The starting design is an 89-residue helical minibinder that rests against the broad specificity phosphatase PhoE from Ekhidna.

Target sequence: MKKHLITILLFTFAIITFAQNQTTFILVRHAEKAIDGTDNPPLNDAGMERANYLADLLKNQDITALYATPFTRTKKTLQPIADQQELSITEYAPSDKDEWLKSVVKKHAGGTIVISGHSNTIPGLANALLGEEKFEQFDDSDYSNLLIIVIDKVGEGKLVRLKF

Starting design: MSRAEYLEAEREVRRALRELERLLRRGASEARVREHIDASYIKFADFPGKMAMRALEEMIEIVEREAGDTPMGQRLIRGLEEMLGMRNH

Folding the sequences together gives this model.
Amino acid sequence: MKKHLITILLFTFAIITFAQNQTTFILVRHAEKAIDGTDNPPLNDAGMERANYLADLLKNQDITALYATPFTRTKKTLQPIADQQELSITEYAPSDKDEWLKSVVKKHAGGTIVISGHSNTIPGLANALLGEEKFEQFDDSDYSNLLIIVIDKVGEGKLVRLKF
Amino acid sequence: MSRAEYLEAEREVRRALRELERLLRRGASEARVREHIDASYIKFADFPGKMAMRALEEMIEIVEREAGDTPMGQRLIRGLEEMLGMRNH
Repeated sequence: MKKHLITILLFTFAIITFAQNQTTFILVRHAEKAIDGTDNPPLNDAGMERANYLADLLKNQDITALYATPFTRTKKTLQPIADQQELSITEYAPSDKDEWLKSVVKKHAGGTIVISGHSNTIPGLANALLGEEKFEQFDDSDYSNLLIIVIDKVGEGKLVRLKF
Repeated sequence: MSRAEYLEAEREVRRALRELERLLRRGASEARVREHIDASYIKFADFPGKMAMRALEEMIEIVEREAGDTPMGQRLIRGLEEMLGMRNH
């Protein structure tokens, strides 16, 4: 009995230690946008529901950082998570995906990072994390991709693709 | 937006464009040029949409002229084109 308890504790310790060495990226396109005649629309009702659902889906994950491009729709997609977990949203501009992702890993090593972006940019961030050209631009009507990428190193990620 | 705010945004765009040109002509590192572009893009997000789009287009024109035949220039242009695309996606 005591031998099995010590073995279980050592195994549990090893699992926790291994998990803290990997960094998790959760990538989403912004949720559904309003059509208000501007180039920076807010979310519509469906988009707000999707943003709330994302926060509910992730409520038991310890989120380390939130990043959004400087648009209302990308920031509002993460706002329910930000409110729920008492985080701020950091704006980003993806002029160099590889260097930026490496800097994010350096700052948040071992954490879980949620990134909101666009149908033309999230695929490129995912590909950079994976080290292969797996994704093309998302269809304009597709807001449903939830890309979970666990890395030891940028360019060597493992993908779990969900729909939400 | 007030007229005064609009005129100030225009002045900030012109300053950002002149700085990009200066950095490229002086042979600044790609990292320093990208830092300037990223900061400008974030600042432009608060500006009128047509002004912000035109500013990014002018940045592409500057990079094409000053560095368009180099690998660095090509990478910068792709990034700026992607920034333009975000406004529609």

Every complex here is a computed model, and every binding outcome is a prediction drawn from such models, with nothing measured.

On binder helix 2, R34, D38, Y41 and A45 lie along the target loops bearing P70, F71, A93, S95 and D96. On helix 4, E82 pairs with target K97, while M86 nestles among target T69, F71, H118 and T121. The binder's last residue, H89, reaches target R29, H30 and S119. Each mutant is made from the incumbent, the best design so far, and compared with it.

## Mutant 1: D38R

Problem: Which word fits the predicted binding of D38R, stronger or weaker?

Solution: Weaker, by a wide margin. D38, on helix 2, touches target A93 and hydrogen-bonds to S95. The mutant cannot be placed reliably on the target, so we can only infer that a long, positive side chain fits poorly here.

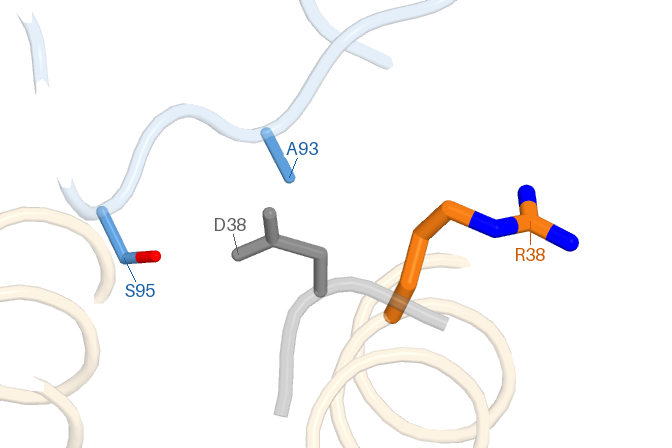
D38R beside target A93 and S95, with the old side chain gray, the new one orange and target residues blue. Dashes in these pictures mark polar contacts in a single prediction; the discussion ignores those that don't recur across predictions.

## Mutant 2: G49H

Problem: True or false: G49H is predicted to outperform the incumbent.

Solution: False; the models put them about level. On helix 3, glycine only grazes target D39, whereas histidine rests against it. The added contact brings no evident gain, and glycine stays.

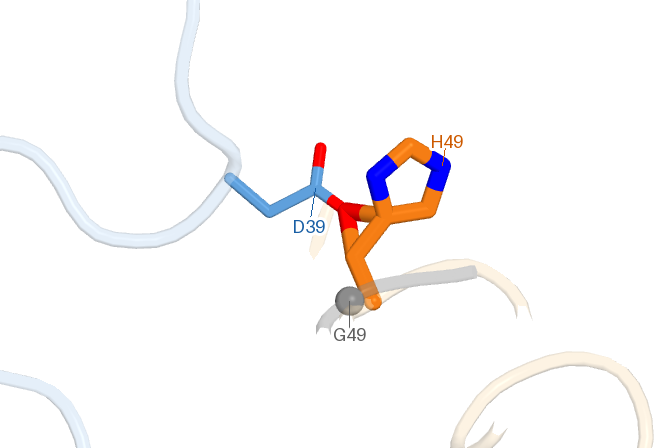
G49H beside target D39.

## Mutant 3: E82H

Problem: Rank E82H against the incumbent: which is expected to bind more strongly?

Solution: The incumbent. E82, on helix 4, forms a salt bridge with target K97 and leans on T121. Losing the negative charge is a plausible cause, though the mutant's placement is too uncertain to show its contacts.

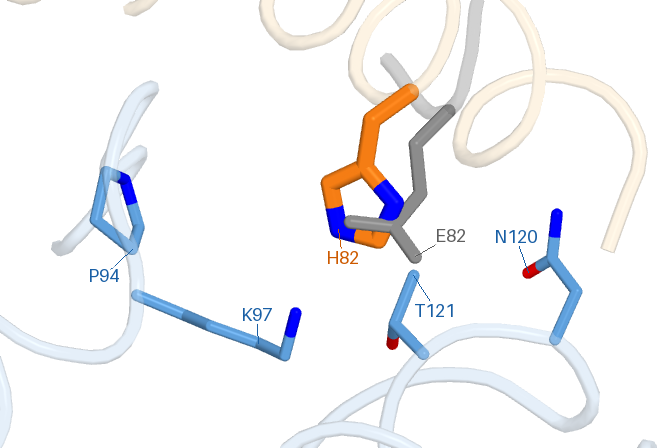
E82H with target P94, K97, N120 and T121.

## Mutant 4: R34H

Problem: Might R34H be expected to bind more poorly?

Solution: No; it is predicted to bind far better, and it becomes the incumbent. On helix 2, arginine forms a salt bridge with target D96 and a hydrogen bond to the S95 backbone. Histidine gives up the bridge but still touches both residues and hydrogen-bonds to S95. A compact polar ring may suit this loop better than a long, flexible cation.

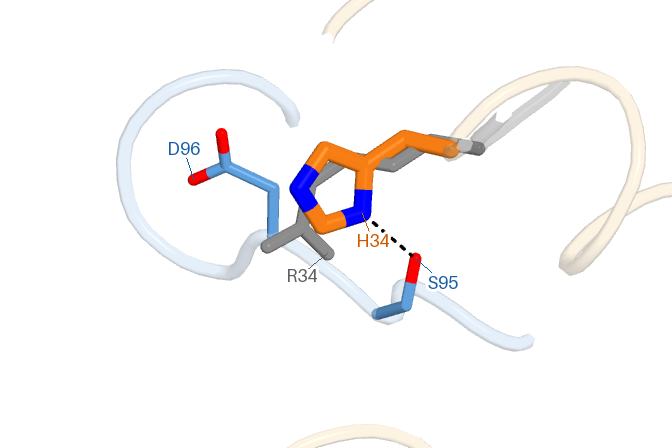
R34H with target S95 and D96.

## Mutant 5: H89S

Problem: Is it correct to say that H89S outperforms the incumbent in predicted binding?

Solution: No, they are on par, and H89 stays. Serine preserves the tail's backbone hydrogen bonds to target R29 and H30, and trades a bond to Q137 for bonds to S119 and N120. The backbone may do much of the work here.

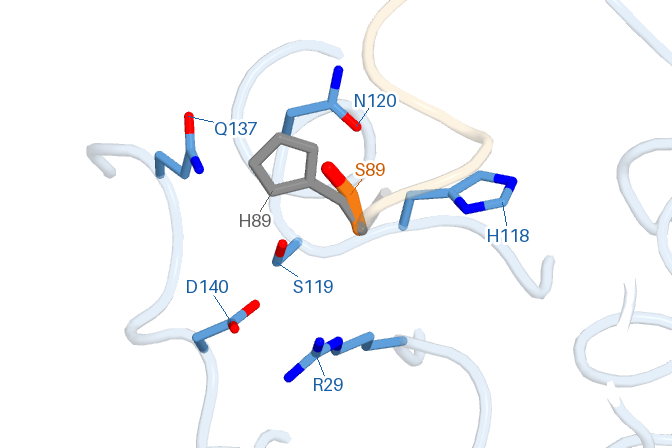
H89S among target R29, S119, N120 and Q137.

## Mutant 6: Y41W

Problem: Compared with the incumbent, does Y41W improve modelled binding?

Solution: No, modelled binding declines. Both rings lie against target F71 and A93 from helix 2, and binder I42 even gains contact with A93. The contacts do not explain the loss, although the extra bulk may be awkward to accommodate.

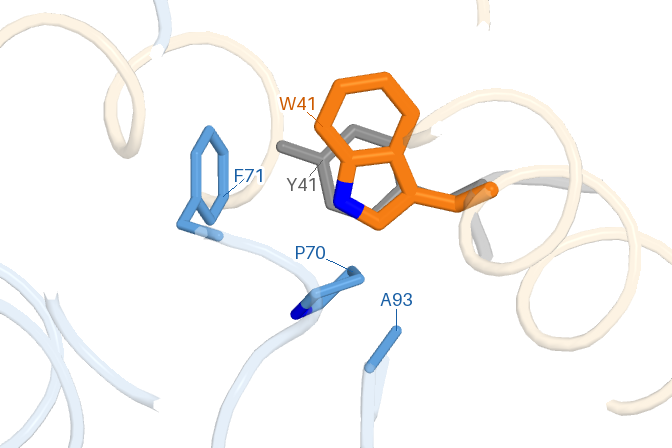
Y41W with target P70, F71 and A93.

## Mutant 7: M86V

Problem: Stronger or weaker: what is the prediction for M86V?

Solution: Weaker. Valine keeps methionine's contacts with target F71 and H118 but loses T69, T121 and the backbone hydrogen bond to H118. A short, branched side chain probably cannot fill this pocket from helix 4 as flexible methionine does.

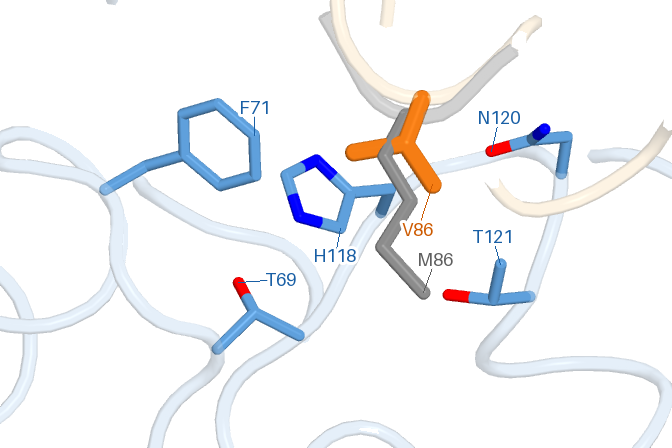
M86V among target T69, F71, H118 and T121.

## Mutant 8: D46Y

Problem: True or false: D46Y is expected to bind better than the incumbent.

Solution: True, and the substitution is carried forward. Aspartate at this helix 2 position makes no lasting contact with the target. Tyrosine hydrogen-bonds to target K75 and E91 and lies against E91, so its reach and hydroxyl group appear to extend the interface.

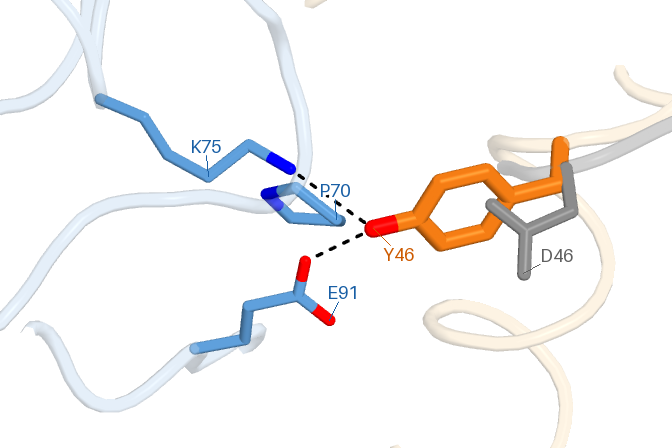
D46Y with target P70, K75 and E91.

## Mutant 9: H34N

Problem: Which ranks higher in predicted binding, H34N or the incumbent?

Solution: The incumbent. Asparagine still touches target S95 but loses histidine's hydrogen bond to it and the contact with D96. Since arginine also trails histidine, polarity alone seems insufficient, and the ring's size and shape probably matter.

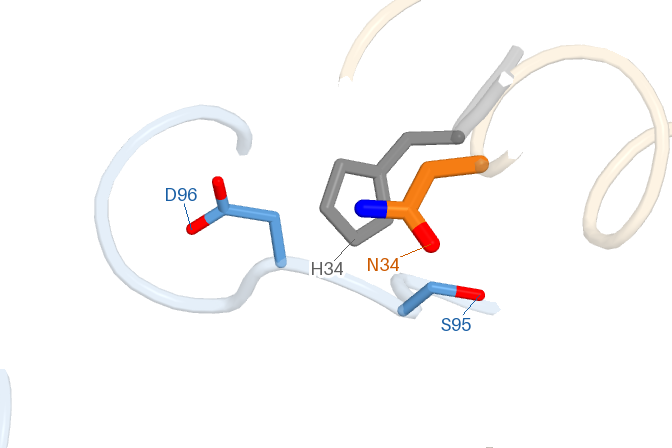
H34N beside target S95 and D96.

## Mutant 10: R87Y

Problem: Should we expect R87Y to bind more poorly?

Solution: No; better binding is expected, and this mutant becomes the incumbent. Both residues rest on target F71 from helix 4. Several contacts disappear, including this position's backbone hydrogen bond to target R73, while binder H89 gains a bond to target D140. An aromatic partner may suit F71 better, though the contacts alone do not settle the reason.

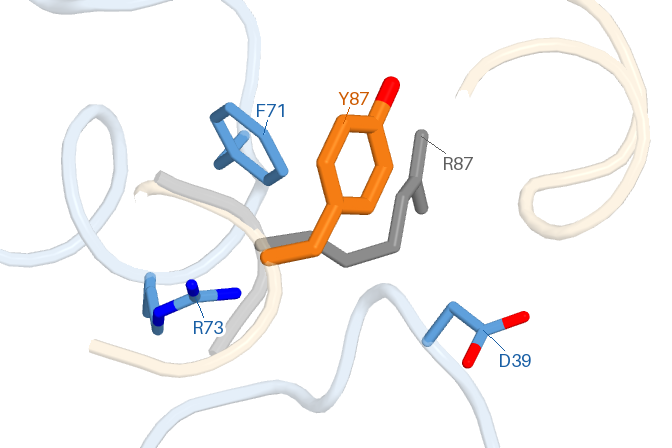
R87Y with target D39, F71 and R73.

## Mutant 11: I37L

Problem: Is it correct that I37L beats the incumbent in computed binding?

Solution: No, the two are comparable, and I37 remains. Isoleucine on helix 2 just brushes target S95. Leucine sits against it, and binder I42 picks up target P70 and A93, yet these additions bring no clear advantage.

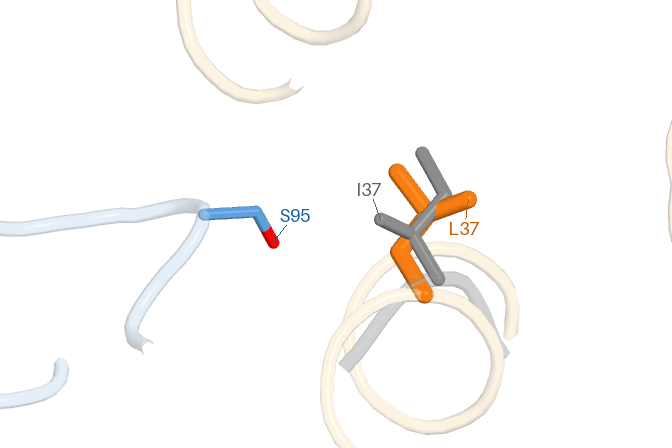
I37L beside target S95.

## Mutant 12: H89D

Problem: Can you tell whether H89D improves predicted binding over the incumbent?

Solution: It does not; the prediction is about the same, so H89 stays. The terminal aspartate forms a salt bridge with target R29 and hydrogen bonds to H30 and S119, but also approaches the negative D140. Attraction and repulsion may roughly cancel.

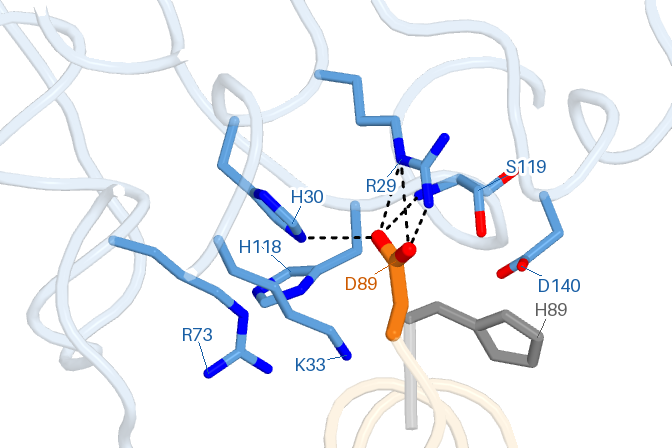
H89D among target R29, H30, S119 and D140.

## Mutant 13: D38Y

Problem: Pick the word for the modelled binding of D38Y: stronger or weaker?

Solution: Much weaker. In the incumbent, D38 touches target P94 and hydrogen-bonds to both the backbone and side chain of S95. Tyrosine loses these and lies against Y92 and A93, while binder H34 and M83 lose contact with target D96 and S95, respectively. As with arginine, a large residue seems to disrupt the fit to this loop.

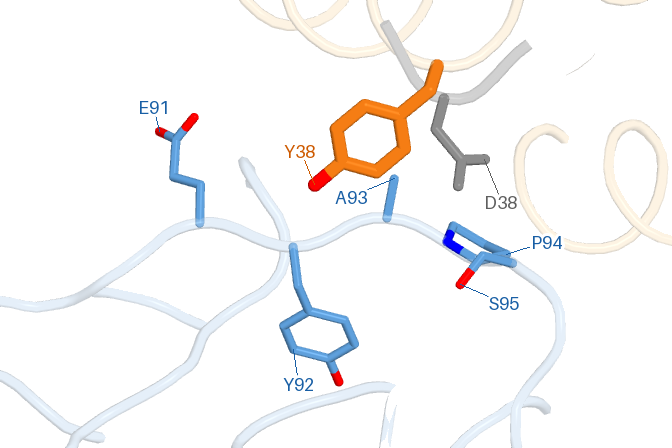
D38Y with target Y92, A93, P94 and S95.

## Mutant 14: D38S

Problem: True or false: D38S is predicted to outperform the incumbent.

Solution: False; they roughly tie, and D38 is retained. Serine keeps the hydrogen bond to the backbone of target S95. This suggests that small size and hydrogen bonding matter more here than negative charge.

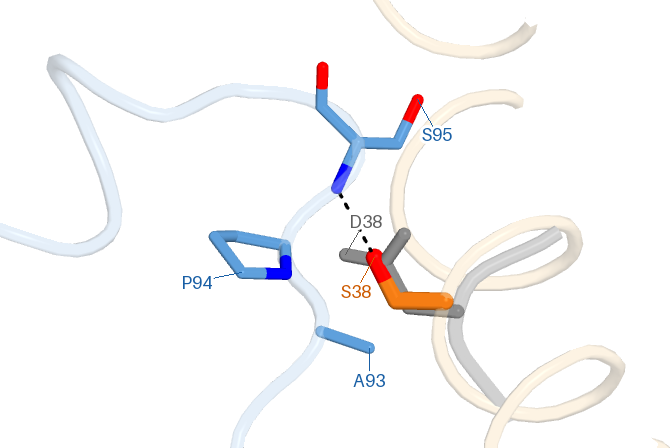
D38S with target A93, P94 and S95.

## Mutant 15: Y41A

Problem: Rank Y41A against the incumbent: which binds more strongly in the models?

Solution: The mutant appears stronger and takes over as incumbent. Tyrosine lies against target P70 and A93, whereas alanine scarcely reaches A93. Elsewhere, binder Y46 regains its hydrogen bond to target K75, and binder M83 its contact with A93. Taken with the tryptophan result, this suggests that less bulk lets the rest of the interface settle.

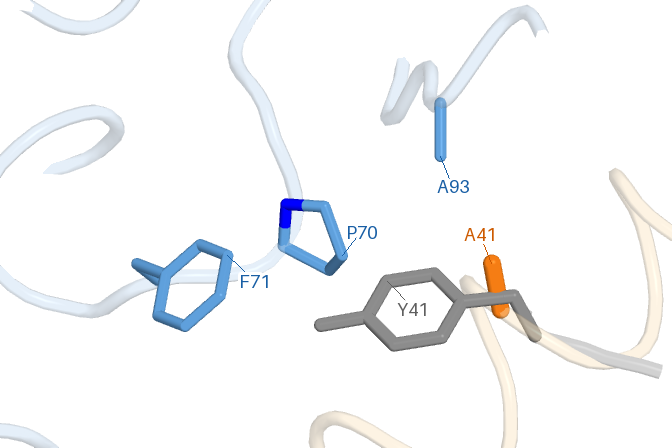
Y41A with target P70, F71 and A93.

## Mutant 16: E82F

Problem: Might E82F be expected to bind more poorly?

Solution: Yes, poorer binding is expected. Phenylalanine keeps the contact with target T121 but loses the salt bridge to K97 and this position's backbone hydrogen bond to N120. As with histidine, the missing negative charge is a likely cause.

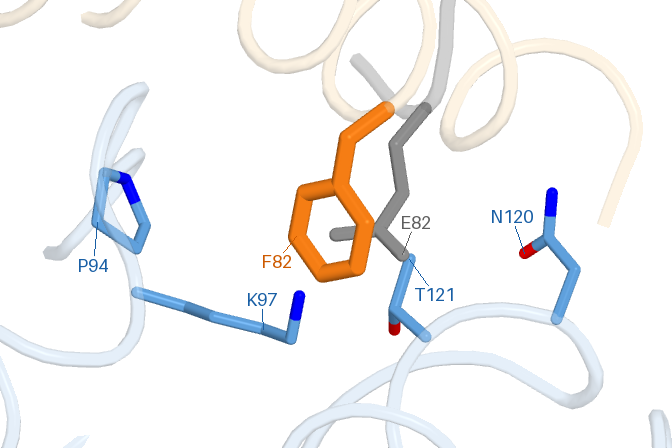
E82F with target P94, K97, N120 and T121.

## Mutant 17: E82D

Problem: Is it correct to say that E82D is predicted to beat the incumbent?

Solution: No, they are on par, and E82 stays. The shorter aspartate loses target T121 but keeps the salt bridge to K97 and the backbone bond to N120. Those polar interactions therefore seem to outweigh the packing.

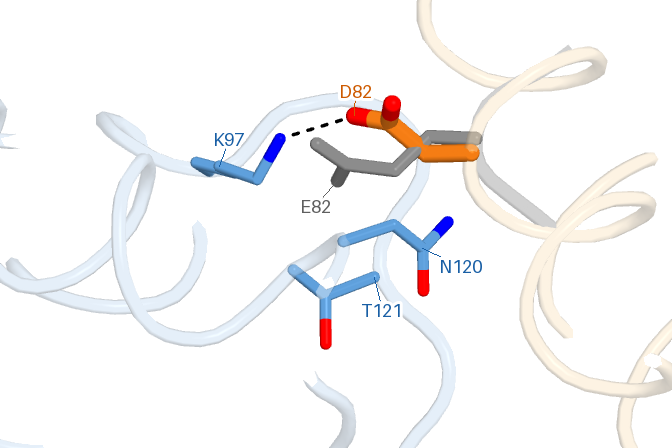
E82D with target K97, N120 and T121.

## What the predictions favor

The best design overall is R34H/Y41A/D46Y/R87Y. It is predicted to bind far better than the start, and its interface is modelled with confidence.

Final sequence: MSRAEYLEAEREVRRALRELERLLRRGASEARVHEHIDASAIKFAYFPGKMAMRALEEMIEIVEREAGDTPMGQRLIRGLEEMLGMYNH

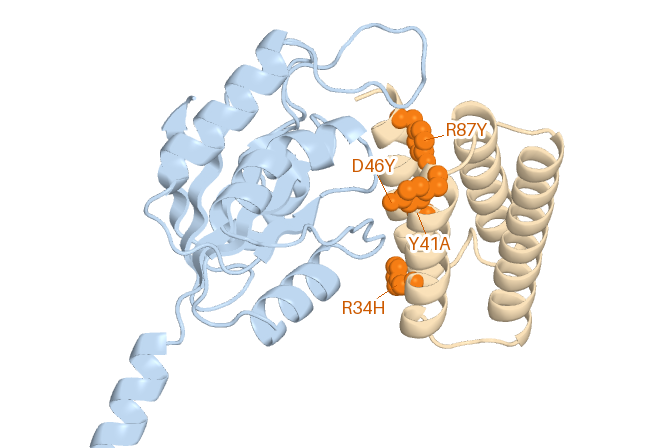
The whole final complex, with the target pale blue, the binder pale orange and the side chains that differ from the start as orange spheres.

On binder helix 2, the predictions favor a close polar fit around target S95: histidine at 34, and a small hydrogen-bonding residue, aspartate or serine, at 38. They prefer alanine to a large ring at 41, and favor tyrosine at 46 to reach target K75 and E91.

On helix 4, they favor an acidic residue at 82 facing target K97, methionine at 86 to fill the pocket around target F71 and H118, and tyrosine at 87 against F71. Binder positions 37, 49 and 89 tolerate the substitutions tried.

The predictions argue against bulk at binder positions 38 and 41, arginine or asparagine at 34, losing the charge at 82, and shortening 86 to valine. Extra contacts alone do not assure better predicted binding, and trimming a side chain can improve it.